The target was a bacterial protein containing a cold shock domain, and the sequence used may represent only one domain of it. Its site was made up of loops, neighbouring strands and a short helical segment, with charged and aromatic side chains lying close together.

Target sequence: MQNGTVTDFDADRGWGTIRDDVKMHEYFFHCTAIADGSRFIEVGAPCTFVLAPGHGGRFEATDVNSRVAR

The starting binder was an antibody Fv: VH: QVQLVQSGAEVKKPGSSVKVSCKASGYTFTDSPIEWVRQAPGQGLEWMGIIFPGYGFADYNQRFKGRVTITADESTSTAYMELSSLRSEDTAVYYCARNTVPGTEAGSLWGQGTLVTVSS VL: DIVMTQTPLSLSVTPGQPASISCRSSQSVVSSQGRTFLHWYLQKPGQSPQLLIYEVSNRFSGVPDRFSGSGSGTDFTLKISRVEAEDVGVYYCMQALRIQVTFGQGTKLEIK

Co-folded model of the target and the binder:
């Protein structure tokens, strides 16, 4: 489990990016990977995530959990 | 003019499958998801699933888990919904819909509907 | 899943009189950014559903101003200030906060 920050999100296409807070590398995620089933996530939100092999052999963020209080 | 045009009505036997098409025109197909909603006679609206055509991600109502497959063909700007192992209670009008107000995910453009009748 | 519950399930209204339809969600339909993904649809007899109100209170293009929406959190209301004959049909609330979209059961509006 890693800590990151959402850096981009396109709600209509359902995809975004998360930057790992330590390594500063960005990872793709799709909104279907947001753990609470939400279709939306705020750019700049602190989150936790898990890396998994994804499309084209690249790692993608999964099990994305926002830590922003609601 | 932006349109969603669905394939014609079908009559099916129990245990078979149906594949309904939804052809999009007048906009960039990969810019928004297509959702599928059905309505049995005299009943309410039931969400079946969604596809994001650009990435090819689909997700489904758990009620249909294992029986519904939603796909998209970018080259023809067409989404498909396939429902397998048909039962009489699957008799319904099947709609595709898309959002035309960016970021709201409120389906505002609907296909004309496709009646699927399942009977012996 | 977020369960959407409408009341009443049926209304019979004299033309020119107001109508009010309630929708309650089992969980909040408000995003972390404060947007509320609660929408209202009308399905007229024999037609596809049509969007009336998006995000609680915004009328979709072409929707008459006698339709209004309000509410917050988990409790929402659609109002028709003066019902007309063309308003006959079934009204649905719907949440799109989650990928798993859910509709209310519908409220049938009839003219008496």
């Amino acid at each position: 489990m890693q800590n990151g920050t959402v850096t981009d999100f396109d709600a209509d296409r359902g995809w975004g990016t998360i930057r790992d807070d330590v390594k500063m590398h960005e990872y793709f995620f799709h909104c279907t990977a947001i753990a609470d089933g939400s279709r939306f996530i705020e750019v700049g939100a602190p989150c936790t995530f898990v890396l998994a092999p994804g499309h084209g052999g690249r790692f993608e963020a999964t099990d994305v959990n926002s830590r922003v209080a609601r | 003019q932006v349109q969603l045009v669905q394939s014609g009505a079908e009559v099916k036997k129990p245990g078979s499958s149906v594949k309904v098409s939804c052809k999009a025109s007048g906009y960039t197909f990969t810019d928004s998801p297509i959702e599928w909603v059905r309505q049995a006679p005299g009943q309410g609206l039931e969400w079946m699933g969604i596809i994001f055509p650009g990435y090819g991600f689909a997700d489904y109502n758990q009620r249909f888990k294992g029986r519904v497959t939603i796909t998209a063909d970018e080259s023809t700007s067409t989404a498909y919904m396939e429902l397998s192992s048909l039962r009489s209670e699957d008799t319904a009008v099947y709609y595709c819909a898309r959002n035309t107000v960016p970021g709201t995910e409120a389906g505002s453009l609907w296909g004309q509907g496709t009646l699927v009748t399942v009977s012996s | 899943d977020i369960v959407m519950t409408q009341t009443p399930l049926s209304l019979s209204v004299t033309p020119g009189q107001p109508a009010s339809i309630s929708c309650r969600s089992s969980q909040s339909v408000v995003s972390s950014q404060g947007r509320t993904f609660l929408h209202w649809y009308l399905q007229k007899p024999g037609q596809s559903p049509q969007l009336l109100i998006y995000e609680v209170s915004n009328r979709f293009s072409g929707v008459p101003d006698r339709f209004s929406g309000s509410g917050s959190g988990t409790d929402f209301t659609l109002k028709i200030s003066r019902v007309e004959a063309e308003d006959v049909g079934v009204y649905y609330c719907m949440q799109a906060l989650r990928i798993q979209v859910t509709f209310g059961q519908g409220t049938k509006l009839e003219i008496k």

Every structure and binding outcome described here came from computational prediction, and none from an assay. Residues are numbered sequentially along each chain, not by an antibody scheme. Binder residues are marked VH or VL, and unmarked residues belong to the target. A script made each variant from the best design so far, called the template.

The first variant combined VH Asp31→Tyr, VH Glu105→Trp and VL Ile99→Tyr. The aspartate, in CDR-H1, had formed a salt bridge with Arg13, and the glutamate, in CDR-H3, another with Arg39. The isoleucine, in CDR-L3, had rested against Cys31, Thr32 and Arg39, with a main-chain hydrogen bond to Gly37. The prediction was a far worse binder. No reliable pose emerged, and either lost charge pairing or added bulk could have been responsible.

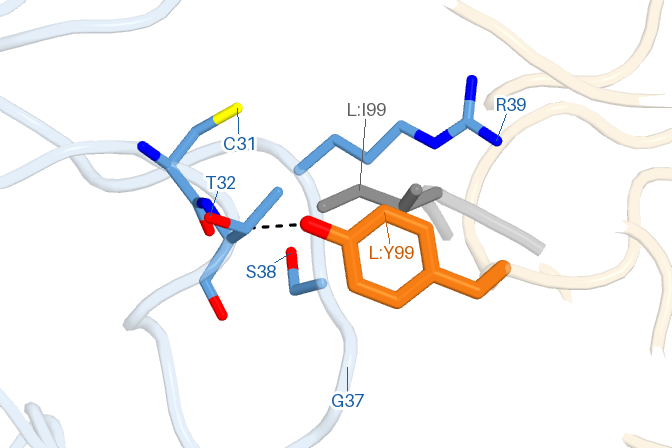
VL Ile99→Tyr beside Cys31, Thr32 and Arg39, with the old side chain gray, the new one orange and target residues blue. In every panel, a dashed line is a polar contact in that particular model; a bond that most other predictions lack is treated as absent in the text.

VH Phe52→Trp enlarged a CDR-H2 ring that lay against Arg13, His30 and Cys31. Introducing it raised the predicted affinity, and this variant became the template. The indole kept those partners and also reached Thr32. Broader packing on the helical segment probably outweighed the loss of a hydrogen bond between VH Tyr55 and Glu60.

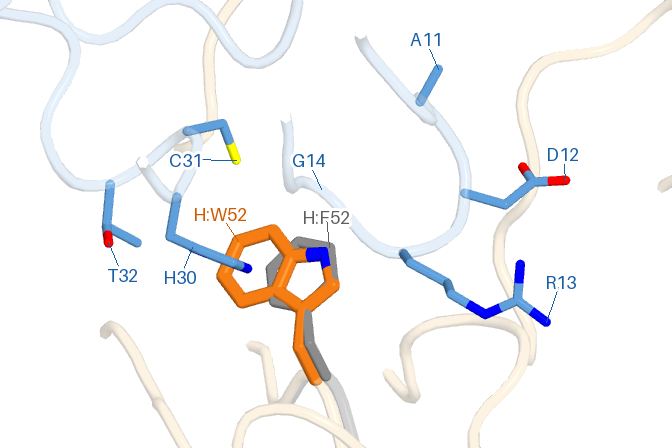
VH Phe52→Trp among Arg13, His30, Cys31 and Thr32.

VH Ile50→Phe altered a CDR-H2 residue that only grazed Arg39. The computed consequence for complex formation was a large loss, and the isoleucine stayed. The complex could not be modelled with confidence, so crowding by the rigid ring remained only a possible explanation.

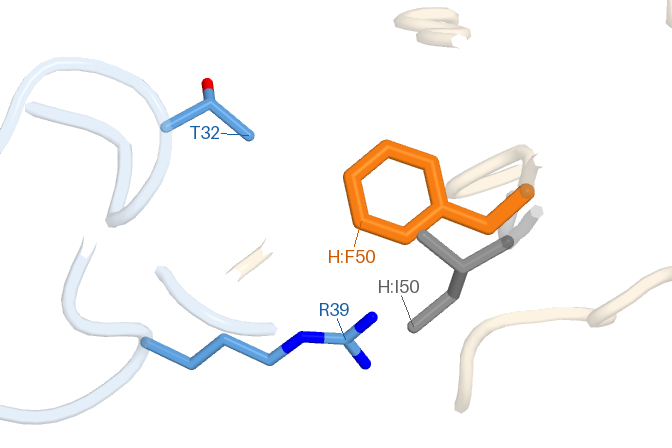
VH Ile50→Phe near Thr32 and Arg39.

VH Phe57→Ile removed a CDR-H2 ring that leaned on Thr32. Set against the template, this variant was predicted to bind more strongly, and it was carried forward. Isoleucine touched the same residue, so the contacts did not explain the gain, although a compact branched chain may have fitted the small threonine better.

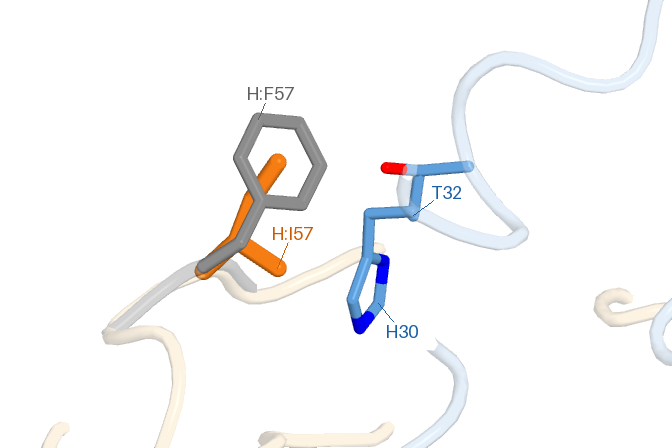
VH Phe57→Ile beside His30 and Thr32.

VL Arg98→Lys changed a CDR-L3 residue that touched Gly37 and hydrogen-bonded to the backbone of Asp36. The prediction was essentially no change in binding, and the template stood. Lysine preserved both interactions and added a salt bridge with Asp36. Such ion pairs often yield little, because both charges must give up water to form them.

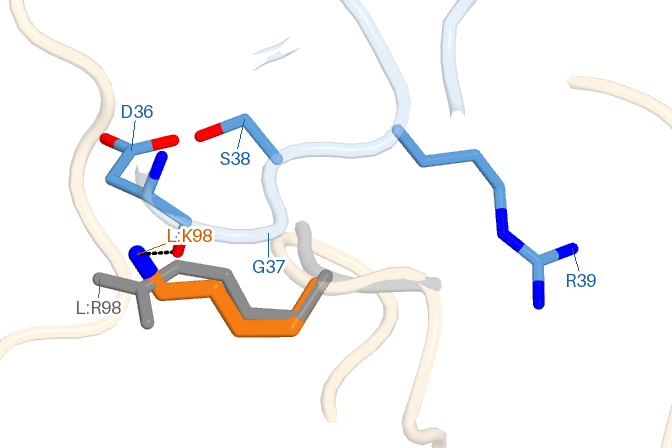
VL Arg98→Lys along the loop from Asp36 to Arg39.

VH Ser32→Asp, VH Tyr55→Val and VL Ile99→Val came together. The CDR-H1 serine had brushed Asp12, and the isoleucine had contacted Cys31, Thr32, Gly37 and Arg39. The CDR-H2 tyrosine had lain among Trp15, Phe28, His30 and His55, its bond to Glu60 present again in this template. These replacements lowered the expected affinity and were dropped. The aspartate put like charge near Asp12, VH Val55 scarcely reached the aromatic patch, and VL Val99 lost Cys31. Each could have contributed, and a new backbone hydrogen bond between VL Arg98 and Arg39 evidently did not compensate.

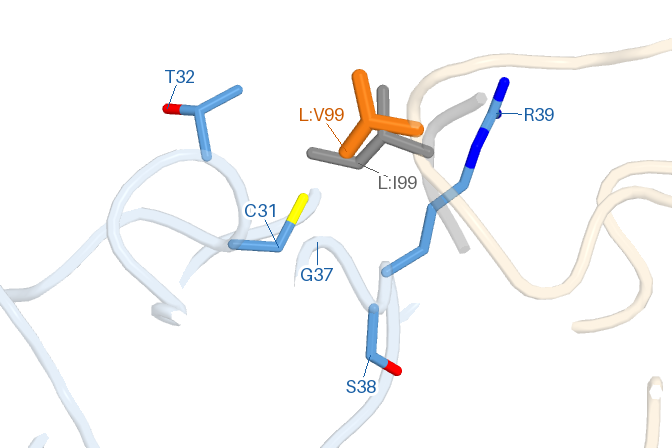
VL Ile99→Val with Cys31, Thr32, Gly37 and Arg39.

VH Gly54→Trp, at a CDR-H2 position just within reach of Trp15, was paired with VL Arg98→Asn, at the contact with Asp36 and Gly37. The modelled effect on complex formation was a large loss. Tryptophan packed against Arg13, Trp15, Phe28 and His30 and bonded to the Arg13 backbone, but VH Tyr55 lost Trp15. Asparagine retained only Gly37. The indole may have intruded on its neighbour's place, though the two effects were not separated.

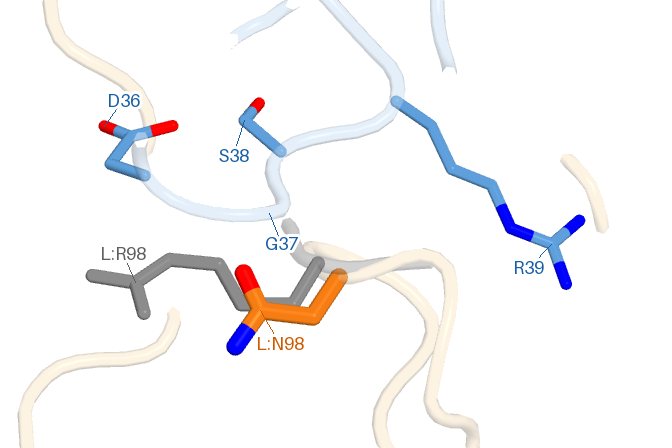
VL Arg98→Asn beside Asp36, Gly37 and Ser38.

VH Gly54→Tyr changed the same glycine near Trp15, this time with VH Thr100→His, at a CDR-H3 position lacking any steady target contact. The variant was a weaker predicted binder than the template. Tyrosine met Arg13, histidine found no lasting partner, and VH Ile57 came away from Thr32. A large side chain in place of glycine may have shifted CDR-H2, but an indirect effect of the histidine was also possible.

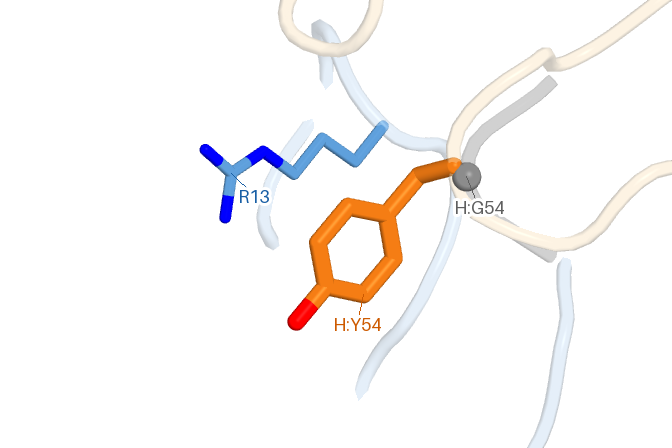
VH Gly54→Tyr next to Arg13.

VH Tyr55→Leu, at the aromatic patch and Glu60, accompanied VL Phe37→Tyr, whose CDR-L1 ring rested on Phe40. Computed binding was about the same, and neither was adopted. Leucine held only Phe28 and His30, while the new tyrosine still met Phe40. A sizeable nonpolar group at the patch may have sufficed, unless one replacement offset the other.

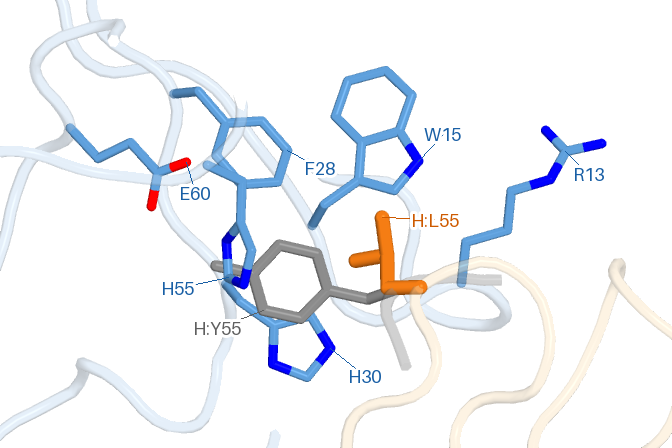
VH Tyr55→Leu with Trp15, Phe28, His30, His55 and Glu60.

VH Tyr55→Lys changed that patch contact again, alongside VL Leu97→Tyr, at a CDR-L3 residue bonded to Arg39 main chain to main chain. Introducing the pair lowered the predicted affinity. Lysine kept Trp15 and Phe28 but not His30, His55 or Glu60, and VH Ile57 lost Thr32. The new tyrosine kept the main-chain bond and added hydrogen bonds to Asp36 and Ser38, while VL Ser32 reached Val68. Placing a charge against aromatic rings may have cost more than these additions returned.

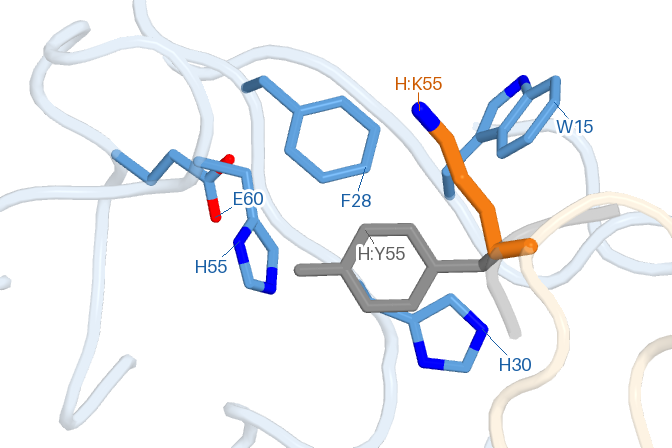
VH Tyr55→Lys facing Trp15, Phe28, His30 and Glu60.

VH Ser32→Tyr was combined with VL Ser32→Pro and VL Gln33→Lys in CDR-L1. The VH serine had made only glancing contact with Asp12, the VL serine had hydrogen-bonded to Ser66, and the glutamine had lain against Glu42. The predicted consequence for complex formation was a gain, and all three entered the template. Tyrosine packed against Asp12, proline against Val68 and lysine against Glu42, without a salt bridge. VH Glu105 recovered its starting salt bridge with Arg39. Fuller packing or a stiffer CDR-L1 could have helped, but no replacement was tested alone.

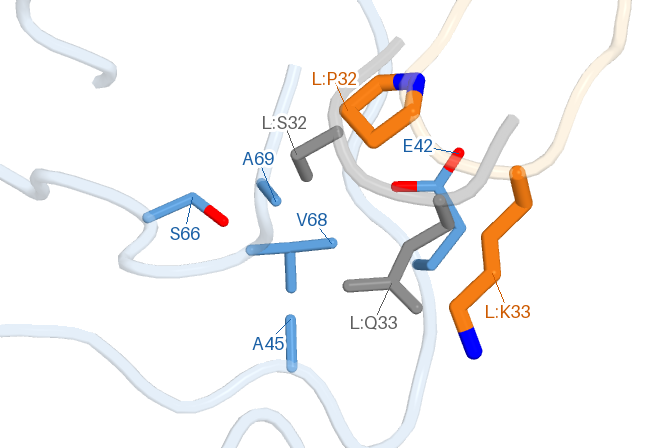
VL Gln33→Lys and VL Ser32→Pro near Glu42, Ser66 and Val68.

VH Trp52→Gln, VH Gly54→Trp and VL Phe37→Met altered the indole spanning Arg13 and the helical segment, the glycine near Trp15 and the ring on Phe40. Against the new template, this was predicted to be a far weaker binder. It had no dependable pose. Removing established aromatic contacts while adding bulk at the glycine plausibly spoiled the fit.

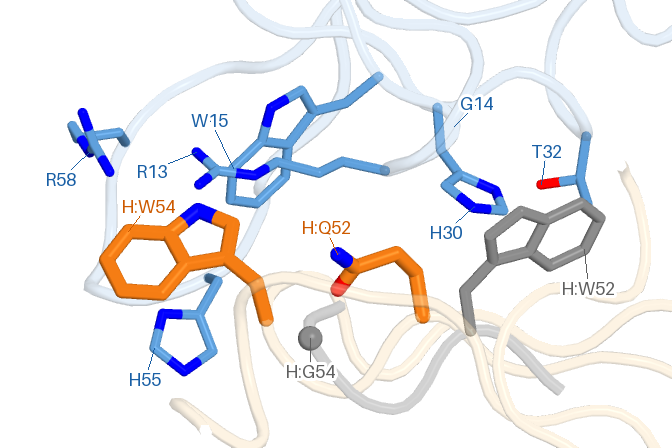
VH Trp52→Gln and VH Gly54→Trp with Arg13, Trp15, His30 and Thr32.

VL Arg98→Tyr put a ring where arginine had met Gly37 and the Asp36 backbone. The prediction was no appreciable change in binding, so arginine remained. Tyrosine gave up the hydrogen bond and lay along Gly37 and Ser38, suggesting that neither that bond nor the positive charge was essential.

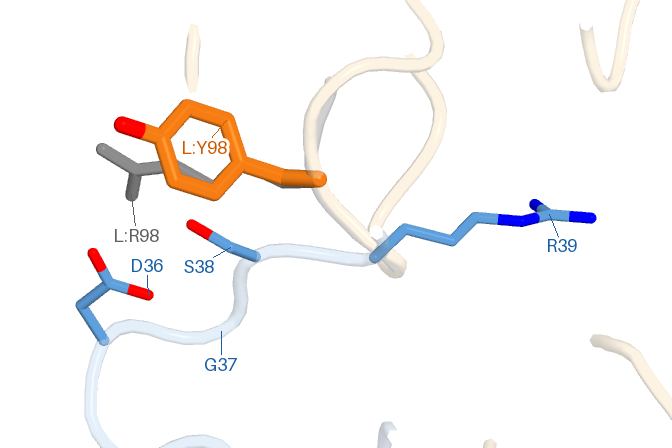
VL Arg98→Tyr alongside Asp36, Gly37 and Ser38.

VH Asp31→Trp removed the carboxylate paired with Arg13. Introducing it reduced the modelled affinity. The indole packed against Arg13, and VL Arg98 gained a hydrogen bond to Ser38, but these contacts apparently could not stand in for the salt bridge.

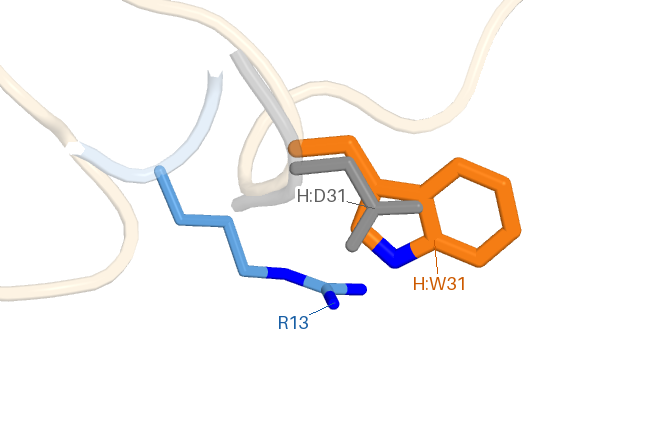
VH Asp31→Trp beside Arg13.

VL Ile99→Tyr was then made alone, at the residue touching Cys31, Thr32 and Arg39 and bonded to Gly37. Its computed consequence for complex formation was a large loss. Tyrosine kept the Gly37 bond, packed against Thr32, Gly37 and Arg39, and bonded to the Thr32 backbone, but lost Cys31. VL Arg98 moved from Gly37 to Ser38, and VH Trp52 now touched Arg39. The ring was probably too large for the space between helix and loop.

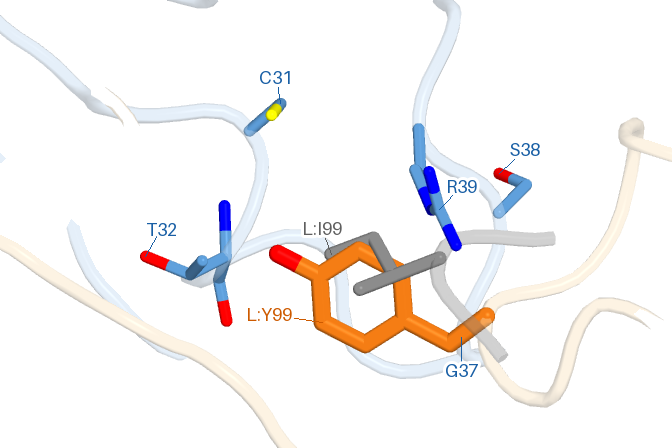
VL Ile99→Tyr amid Cys31, Thr32, Gly37, Ser38 and Arg39.

VH Trp52→Gln, also made alone, removed the indole from Arg13, His30, Cys31 and Thr32. The variant was a far weaker predicted binder than the template and could not be placed reliably on the target. Together with the gain from phenylalanine to tryptophan, this pointed to a need for broad aromatic surface here.

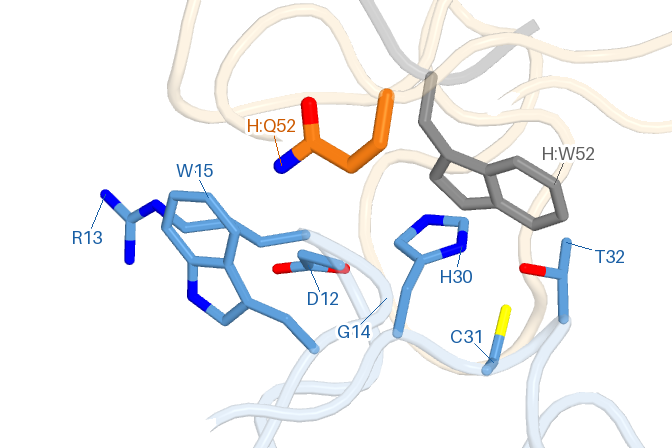
VH Trp52→Gln near Arg13, His30, Cys31 and Thr32.

VH Glu105→Gly was paired with VL Arg98→Lys. The glutamate had packed against Arg39 and Phe40 and formed a salt bridge with the former, while the VL arginine had met Asp36 and Gly37. The prediction was a better binder, and both replacements were kept. Glycine hardly reached the target, and lysine again added a salt bridge with Asp36. Since lysine alone had been neutral in an earlier template, glycine or the combination may have mattered, perhaps by relaxing CDR-H3 while VH Glu35 still paired with Arg39. The contacts did not settle this.

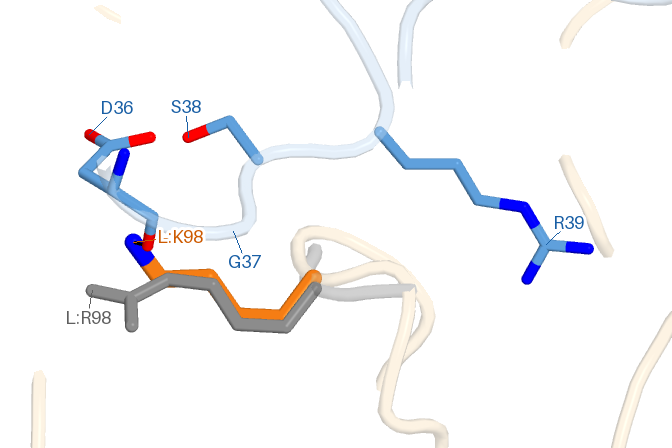
VL Arg98→Lys with Asp36, Gly37, Ser38 and Arg39.

VL Leu97→Ile changed the residue whose main chain bonded to that of Arg39. Introducing it left the expected affinity about level, and leucine was retained. The bond persisted, as was reasonable for an interaction that did not use the side chain.

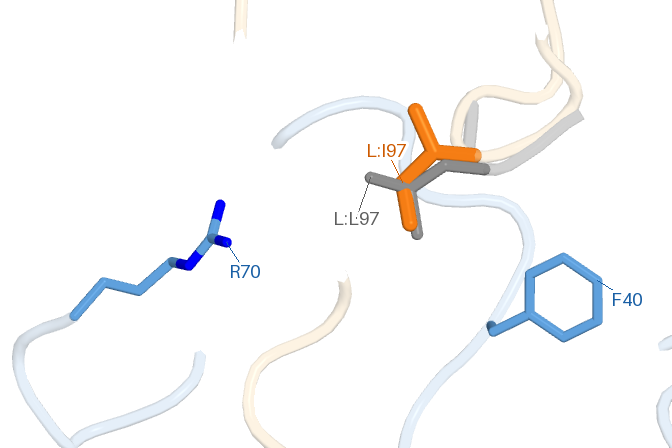
VL Leu97→Ile near Phe40 and Arg70.

The best design overall carried VH Ser32→Tyr, VH Phe52→Trp, VH Phe57→Ile and VH Glu105→Gly, with VL Ser32→Pro, VL Gln33→Lys and VL Arg98→Lys. It was predicted to bind far better than the starting Fv, through a confidently modelled interface.

Its sequence was: VH: QVQLVQSGAEVKKPGSSVKVSCKASGYTFTDYPIEWVRQAPGQGLEWMGIIWPGYGIADYNQRFKGRVTITADESTSTAYMELSSLRSEDTAVYYCARNTVPGTGAGSLWGQGTLVTVSS VL: DIVMTQTPLSLSVTPGQPASISCRSSQSVVSPKGRTFLHWYLQKPGQSPQLLIYEVSNRFSGVPDRFSGSGSGTDFTLKISRVEAEDVGVYYCMQALKIQVTFGQGTKLEIK

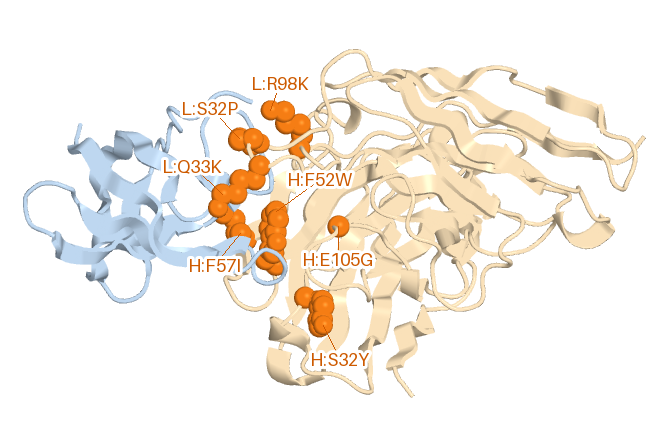
The whole final complex, with the target pale blue, the binder pale orange and side chains that differ from the start as orange spheres.

The predictions favored a close fit around His30, Cys31 and Thr32, supplied by a broad indole at VH 52 and isoleucines at VH 57 and VL 99. They also favored aspartate at VH 31 opposite Arg13. The best model kept VH Glu35, never varied, against Arg39, an aromatic ring at VL 37 on Phe40, and main-chain bonds from VL 97 and VL 99 to Arg39 and Gly37. VH Tyr55 covered the aromatic patch, although leucine was tolerated in one pairing, and VL 98 accepted arginine, lysine or tyrosine. VH Tyr32, VL Pro32 and VL Lys33 were favored as a group, and VH Gly105 together with VL Lys98.

The clearest changes to avoid, by prediction, were phenylalanine at VH 50, tyrosine at VL 99, glutamine at VH 52 and tryptophan at VH 31. Large rings at VH 54, valine or lysine at VH 55 and an acid facing Asp12 were suspect, though seen only in combinations. Additional contacts did not by themselves improve predicted binding, and they seemed most useful when the packing around the short helix stayed intact.